The target is acylphosphatase from Gordonia sp.

Target sequence: MSATQQRLTAWVHGHVQGVGFRWWTRSRALELGLVGYAANQADGRVLVVAEGPRADLDQLVDWLRNGNTPGQVTLVVDDFSVARRDLQGFHER

Starting nanobody, numbered sequentially along the chain: QVQLVESGGGLVQAGGSLRLSCAASGFALSLAVAAWYRQAPGKEREWVAAIDKDGSIIKYADSVKGRFTISRDNAKNTVYLQMNSLKPEDTAVYYCYVLYSSGYWGQGTQVTVSA

The predicted pose of the binder on its target:
């Protein structure tokens, strides 16, 4: 894998609002040194946007799917693109 | 192997207090973000309080703010939940949860608040 920065856009489905999911996503992302945000969506999903090396983004996606998160994740739809480098820190939105 | 053991639950009258402990083993709690969750019969497990690795960020659910205090003692490898002014609606199994690369749950401790 390249050390080149990439952008993850992940849509997280399930019982993921009101259970602290965004805060835990932020916590995991900070463990991995990633920047971005996790945002509640009106339809009940959580949007996760993160930037960093692909290997670290893969670990974040693995955590979203398999990390024994609070709530219940039923599906993660992920997409990778070129980093925009317009993010600082990792925030709940 | 990572283990979390909750203790301190019991039966208490409304208005009373309890202190829950979550003792961690198999890793240094200083490396983990921790929280308390609770689950009443027939209900979804809900977040109660969370504390980051060094205690600088602490969050509470609105239903417990001002009555419950989460804390950590990394030297004792333990997370606490001080519960004051308890109400019957606080009756639940309380679970410790930590993030240490993956999430880990304890087995839970029962809190019962009688009217």
């Amino acid at each position: 894998m390249s050390a080149t920065q990439q952008r993850l856009t992940a849509w997280v489905h399930g019982h993921v609002q009101g259970v602290g999911f965004r805060w835990w996503t932020r916590s995991r992302a900070l463990e991995l040194g990633l920047v971005g945000y996790a945002a509640n969506q009106a339809d009940g999903r959580v949007l996760v946007v993160a930037e960093g090396p692909r290997a670290d983004l893969d670990q974040l996606v693995d955590w979203l799917r398999n990390g024994n998160t609070p709530g219940q994740v039923t599906l993660v739809v992920d997409d990778f693109s070129v980093a925009r480098r317009d993010l600082q820190g990792f925030h709940e939105r | 192997q990572v283990q979390l053991v909750e203790s301190g639950g019991g039966l208490v009258q409304a208005g009373g207090s309890l202190r829950l402990s979550c003792a961690a083993s198999g890793f240094a709690l200083s490396l983990a973000v921790a929280a308390w969750y609770r689950q009443a019969p027939g209900k979804e497990r809900e977040w109660v309080a969370a504390i980051d690795k060094d205690g600088s960020i602490i969050k509470y659910a609105d239903s417990v703010k001002g009555r419950f205090t989460i804390s950590r003692d990394n030297a004792k490898n333990t997370v606490y939940l001080q519960m004051n002014s308890l109400k019957p609606e606080d009756t639940a199994v309380y679970y410790c949860y930590v993030l240490y690369s993956s999430g880990y749950w304890g087995q839970g401790t029962q809190v019962t608040v009688s009217a």

All structures and outcomes described here are computed predictions, not laboratory measurements.

The first variant carries L99Q in the binder's CDR3, and the modelled interaction gets much weaker than that of the starting design. Leu99 lies against the target's helical residues Trp24, Ser27, Arg28, Glu31 and Trp63. With glutamine, no reliable binding position emerges. A polar amide may be hard to bury there with these binder neighbours.

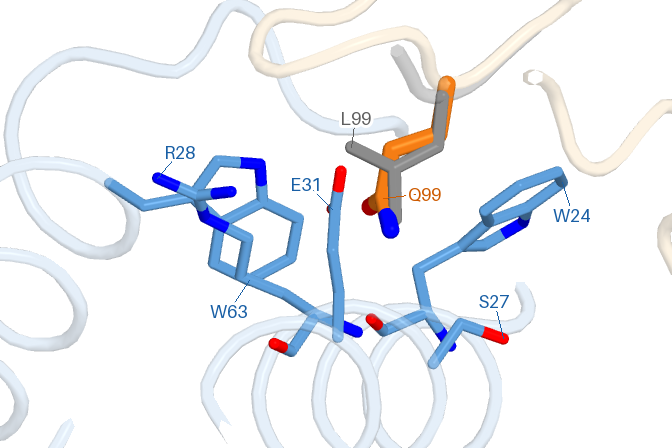
L99Q is shown with target Trp24, Ser27, Arg28, Glu31 and Trp63, with the old side chain gray, the new one orange and the target's residues blue. Here and below, any dashes link polar atoms that lie close in one sampled model; the description keeps to bonds found in a majority of the models.

Pairing K59G with L99M gives a variant that is far inferior by the score. In CDR2, Lys59 rests on target Trp23 and forms a salt bridge with target Glu92, and glycine has no side chain for either job. Methionine keeps position 99 hydrophobic but is more flexible. The complex is too uncertain to separate the two effects.

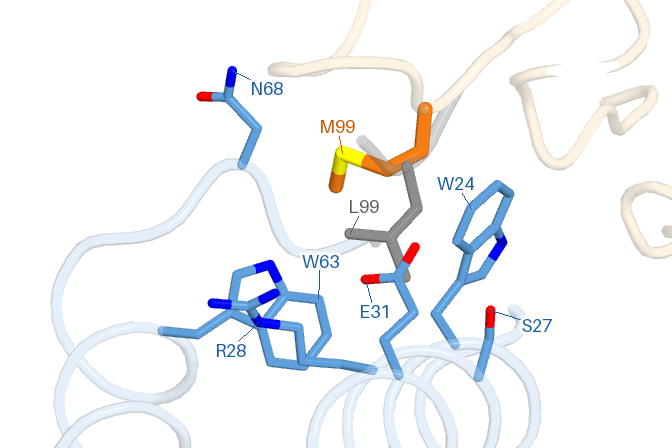
L99M is shown among target Trp24, Ser27, Arg28, Glu31, Trp63 and Asn68.

With A35G and G103H, the modelled interaction weakens sharply. Ala35 in CDR1 touches target Trp24, while Gly103 in CDR3 hydrogen-bonds through its backbone to Gly67 and Asn68 in a target loop. The variant has no dependable placement, so either the missing methyl group or the added ring could be responsible.

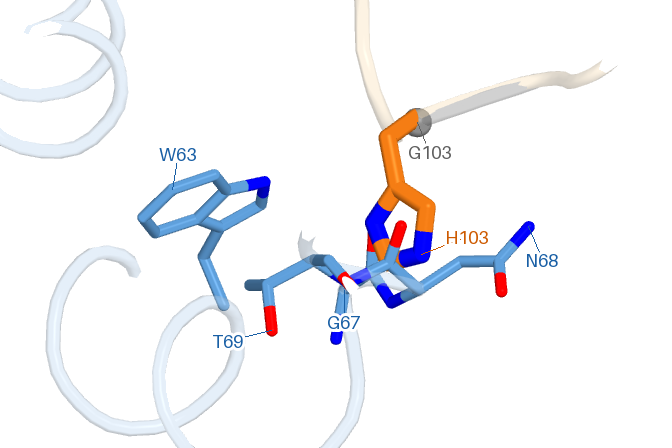
G103H, laid onto the earlier design's pose, appears with target Trp63, Gly67, Asn68 and Thr69.

The combination of V33P, D52S, L99F and S101R is also far inferior by the score. It alters the binder's Val33, which lies against target Trp23 and Trp24, along with Leu99 and Ser101; Asp52 has no consistent target contact. Proline restricts the backbone, and phenylalanine and arginine add bulk, but the unresolved complex singles out none of them.

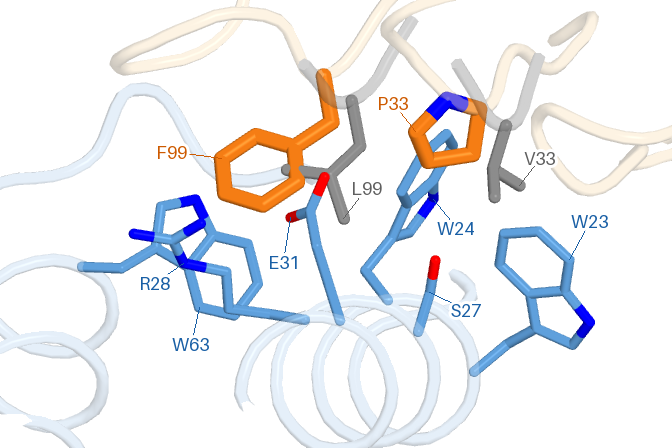
L99F and V33P are drawn with target Trp23, Trp24, Ser27, Arg28, Glu31 and Trp63.

S101H alone makes the modelled interaction stronger, and this variant becomes the current lead. Histidine keeps the backbone hydrogen bonds that Ser101 makes to target Arg28 and Glu31, while the binder's Leu99 loses its contact with Glu31. These contacts do not explain the gain, though they show that the serine side chain is dispensable.

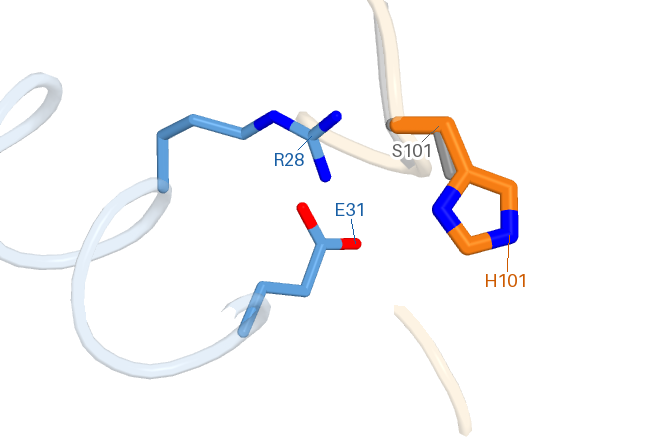
S101H is shown beside target Arg28 and Glu31.

Adding L99F and H101N to the current lead leaves the modelled interaction much weaker, with no trustworthy arrangement of the two proteins. A rigid phenyl ring may fit poorly where Leu99 meets target Trp24, Ser27, Arg28 and Trp63. The variant also gives up the helpful His101, so the cause is ambiguous.

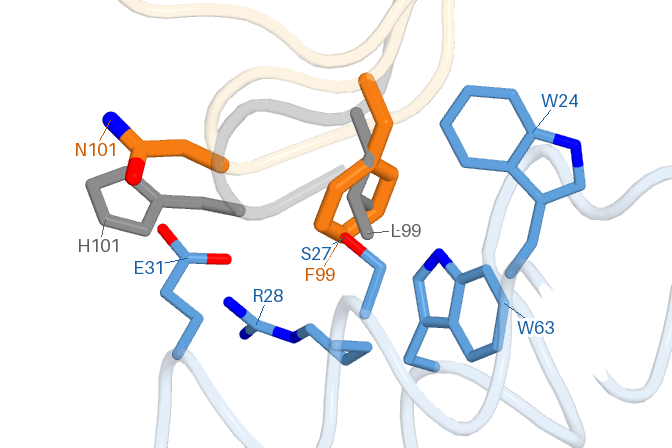
L99F and H101N appear with target Trp24, Ser27, Arg28, Glu31 and Trp63.

L99Q, now tested alongside His101, is far inferior to the current lead by the score. Leucine's fit between target Trp24 and Trp63 again gives way to an uncertain complex. Histidine at binder position 101 is evidently not enough to accommodate the amide.

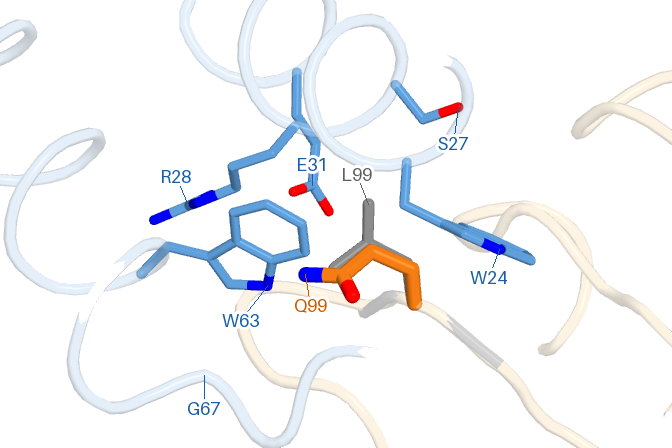
L99Q is laid onto the earlier design's pose, with target Trp24, Ser27, Arg28, Glu31, Trp63 and Gly67.

Under Y97F, in CDR3, the modelled interaction gets weaker. Phenylalanine preserves the ring's contacts with target Trp24 and Pro70 but loses the hydrogen bond from Tyr97 to the backbone of target Asn68. Since only a hydroxyl is removed, that bond probably helps hold the target loop in the current lead.

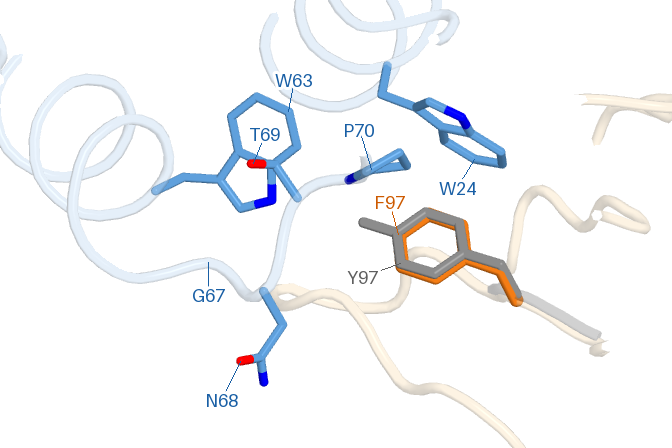
Y97F is drawn with target Trp24, Trp63, Gly67, Asn68, Thr69 and Pro70.

A variant with A35G, Y97F, L99V and S102L is far inferior by the score. Gly35 hardly reaches target Trp24, and Phe97 again lacks the bond to Asn68. The shorter Val99 keeps target Trp24 and Arg28 but loses Ser27 and Trp63, while Leu102 trades serine's hydrogen bond to the Gly67 backbone for simple contact. The binder's Tyr37 gains contact with Trp24, and its Asp52 gains a salt bridge to target Arg26, apparently too little to compensate.

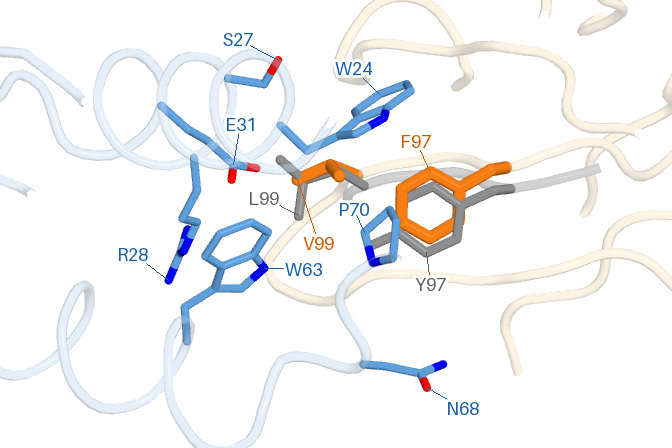
L99V and Y97F are shown with target Trp24, Ser27, Arg28, Glu31, Trp63, Asn68 and Pro70.

Together, V33R, A34Y, L99H and H101Y greatly weaken the modelled interaction. Arg33 retains valine's contacts with target Trp23, Trp24 and Ser27 but brings positive charge near target Arg26, and Tyr34 stays marginal. His99 loses Ser27 while hydrogen-bonding to target Glu31 and Trp63, and Tyr101 loses the backbone bonds to Arg28 and Glu31. Elsewhere, the binder's Ile57 leaves target Trp23 and its Tyr37 gains contact with target Val19. Charge repulsion and the lost backbone bonds are plausible costs, though neither is isolated.

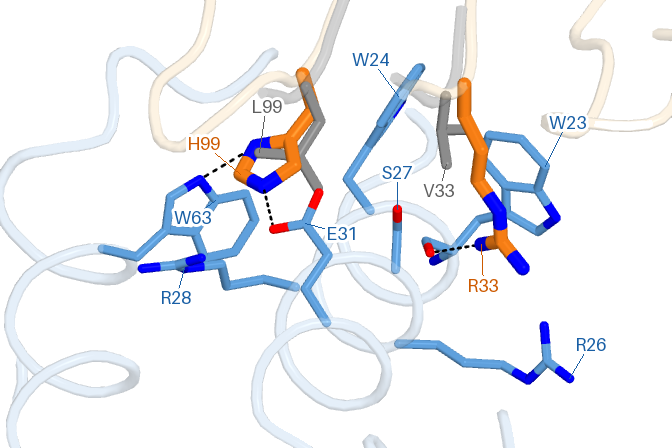
L99H and V33R appear among target Trp23, Trp24, Arg26, Ser27, Arg28, Glu31 and Trp63.

L99P with Y100R proves far inferior by the score, and the binder finds no settled position. Tyr100 only grazes target Glu31, so little direct contact is at stake there. Proline is the likelier culprit, since it shortens the reach of position 99 and constrains the CDR3 backbone.

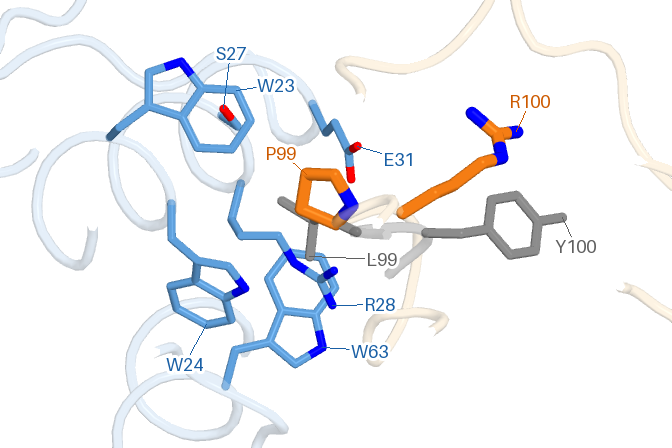
L99P and Y100R are drawn with target Trp23, Trp24, Ser27, Arg28, Glu31 and Trp63.

With Y97I alone, the modelled interaction becomes much weaker, and the complex cannot be placed reliably. Isoleucine removes both the hydroxyl that bonds to target Asn68 and the ring that meets Trp24 and Pro70. The loss exceeds that of Y97F, suggesting that a flat aromatic shape matters beyond hydrophobicity.

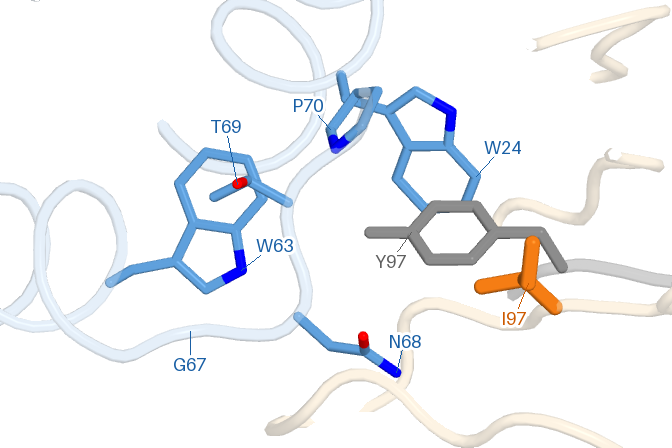
Y97I is shown with target Trp24, Trp63, Gly67, Asn68, Thr69 and Pro70.

The variant combining A50G and S102R is superior by the score and becomes the current lead. In CDR2, Gly50 gives up most of alanine's contact with target Trp23, while the binder's framework Trp47 now meets target Gly20, Trp23 and Trp24. Removing the methyl group may make room for this larger aromatic contact. Arg102 lies against target Gly67 in place of serine's hydrogen bond. Neither substitution is tested alone, so the credit belongs to the pair.

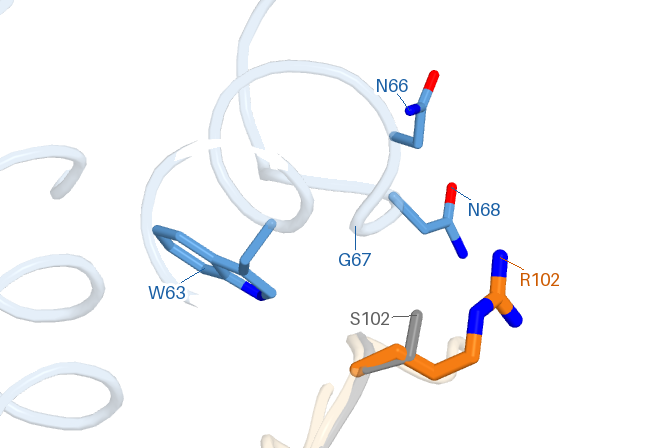
S102R appears beside target Trp63, Asn66, Gly67 and Asn68.

Introducing A35S, G50K, R102I and G103L makes the modelled interaction far weaker, leaving no credible binding position. Serine adds polarity beside target Trp24, and lysine puts a long, charged chain near target Trp23, possibly crowding the binder's Trp47. Ile102 and Leu103 change the CDR3 stretch that follows target Gly67 and Asn68. Their individual effects remain unknown.

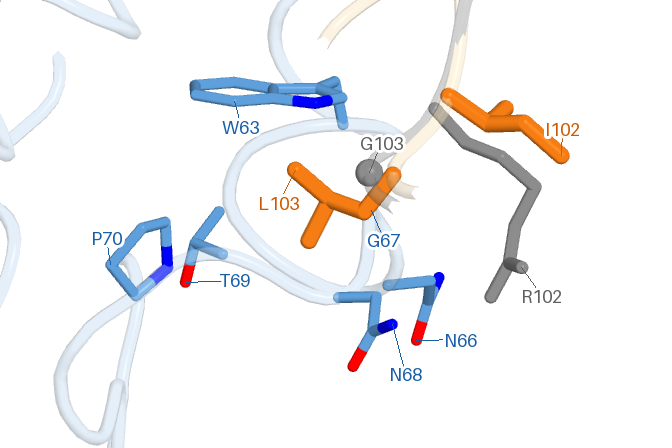
G103L and R102I, laid onto the earlier design's pose, are shown with target Trp63, Asn66, Gly67, Asn68, Thr69 and Pro70.

The CDR2 substitutions I51T and I57N yield a variant that is far inferior by the score. Position 51 is peripheral to target Trp23 before and after. Ile57, however, sits against that ring, whereas Asn57 only brushes Trp23 and Arg26. Lost hydrophobic cover is a likely cost, although Thr51 could also disturb the binder's own packing. A new hydrogen bond from the binder's His101 to target Glu31 does not offset it.

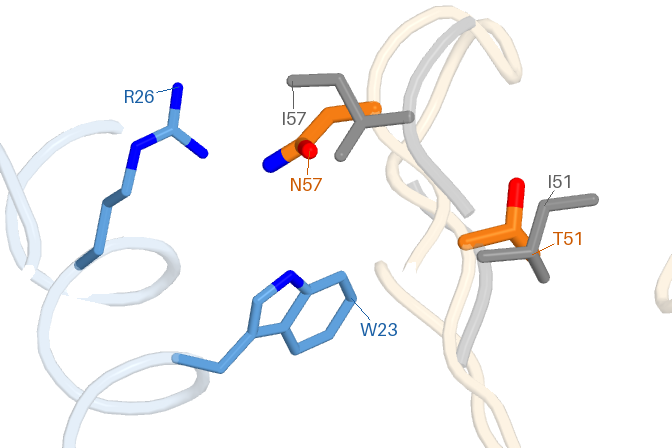
I57N and I51T are drawn with target Trp23 and Arg26.

With I57L and Y104F, the modelled interaction is essentially unchanged, and the current lead is retained. Leu57 covers target Trp23 as isoleucine does, and binder position 104 stays at the fringe of target Asn68. This is consistent with position 57 needing a hydrophobic side chain more than one exact shape.

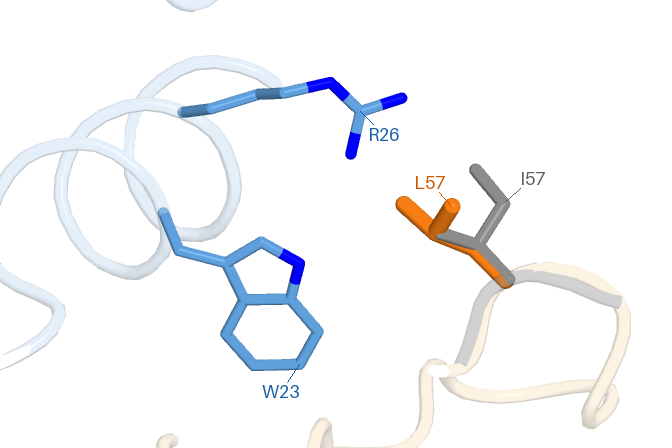
I57L is shown beside target Trp23 and Arg26.

A35I together with Y97L is far inferior by the score, and the placement is again uncertain. Both binder positions meet target Trp24. Isoleucine may overfill the space that alanine occupies, while leucine lacks tyrosine's ring and hydroxyl. The result agrees with Y97I, although here either substitution could be responsible.

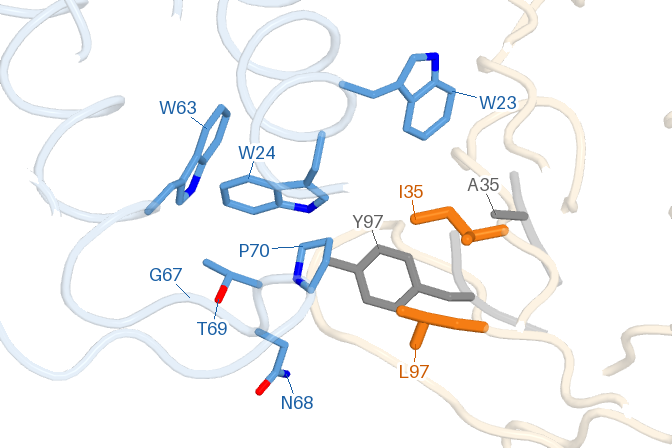
Y97L and A35I appear with target Trp23, Trp24, Trp63, Gly67, Asn68, Thr69 and Pro70.

With V33D, L99Q, Y100R and G103L, the modelled interaction gets stronger, and all four substitutions are carried forward. Asp33 gives up valine's contacts with target Trp23 and Trp24 but hydrogen-bonds to Ser27. Gln99 keeps leucine's contacts and adds hydrogen bonds to target Trp63 and the Trp24 backbone, while Arg100 remains peripheral to Glu31. Leu103 preserves the backbone bonds to target Gly67 and Asn68, and its side chain reaches Trp24, Asn68 and Thr69.

The surrounding binder residues adjust: Tyr37 gains contact with target Trp24 and Trp105 with Asn68, while Trp47 leaves Trp24 and Tyr97 loses both Pro70 and its bond to Asn68. L99Q, Y100R and G103L have each appeared in much weaker variants, so context seems decisive. The new neighbours may let glutamine satisfy its amide, but no single substitution can be credited.

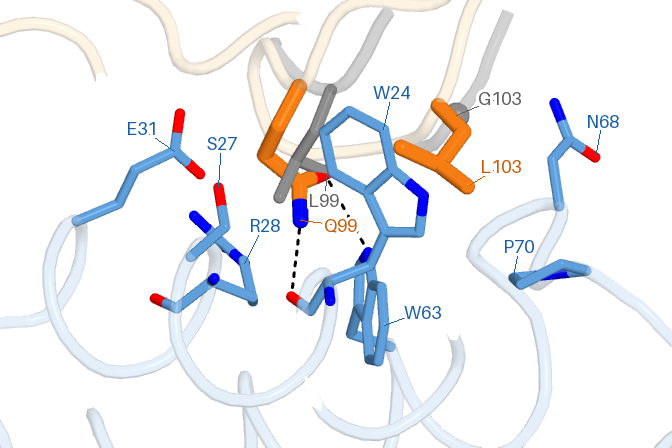
L99Q and G103L are shown with target Trp24, Ser27, Arg28, Glu31, Trp63, Asn68 and Pro70.

This variant is the best overall, far superior to the starting design by the score and with a confidently predicted interface. It carries V33D, A50G, L99Q, Y100R, S101H, S102R and G103L.

Final sequence: QVQLVESGGGLVQAGGSLRLSCAASGFALSLADAAWYRQAPGKEREWVAGIDKDGSIIKYADSVKGRFTISRDNAKNTVYLQMNSLKPEDTAVYYCYVQRHRLYWGQGTQVTVSA

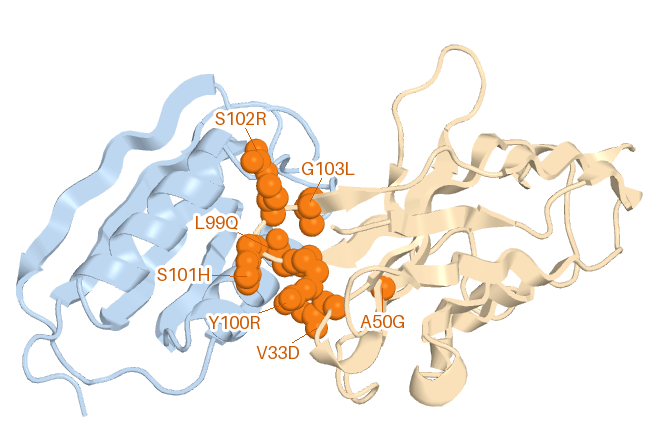
The whole final complex shows the target in pale blue and the binder in pale orange, with side chains that differ from the start as orange spheres.

The predictions favor a binder that covers the target's Trp23 and Trp24 and hydrogen-bonds around them. Target Trp24 is met by a small Ala35, aromatic Tyr37 and Tyr97, and the side chains of Gln99 and Leu103. Target Trp23 is covered by Trp47, Lys59 and isoleucine or leucine at 57, with glycine at 50 perhaps leaving room. The final model also has Lys59 paired with target Glu92, despite nearby Arg22, and hydrogen bonds from Tyr37 to target Val19 and Trp24 and from Glu44 to target His15.

In CDR3, the predictions favor histidine at 101, with its backbone bonded to target Glu31, and Arg102 and Leu103 bonded along the target's Asn66 to Asn68 stretch. Position 99 suits a side chain that spans target Trp24 and Trp63: leucine in the earlier leads, and glutamine only with its accompanying substitutions, including Asp33 beside target Ser27.

The clearest changes to avoid are losing the tyrosine at binder position 97 and introducing Gln99 on its own. On evidence from combined substitutions only, the predictions also discourage replacing Ala35 or Lys59, positive charge at 33 near target Arg26, a long side chain at 50, a polar one at 57, and short or ring-bearing residues at 99.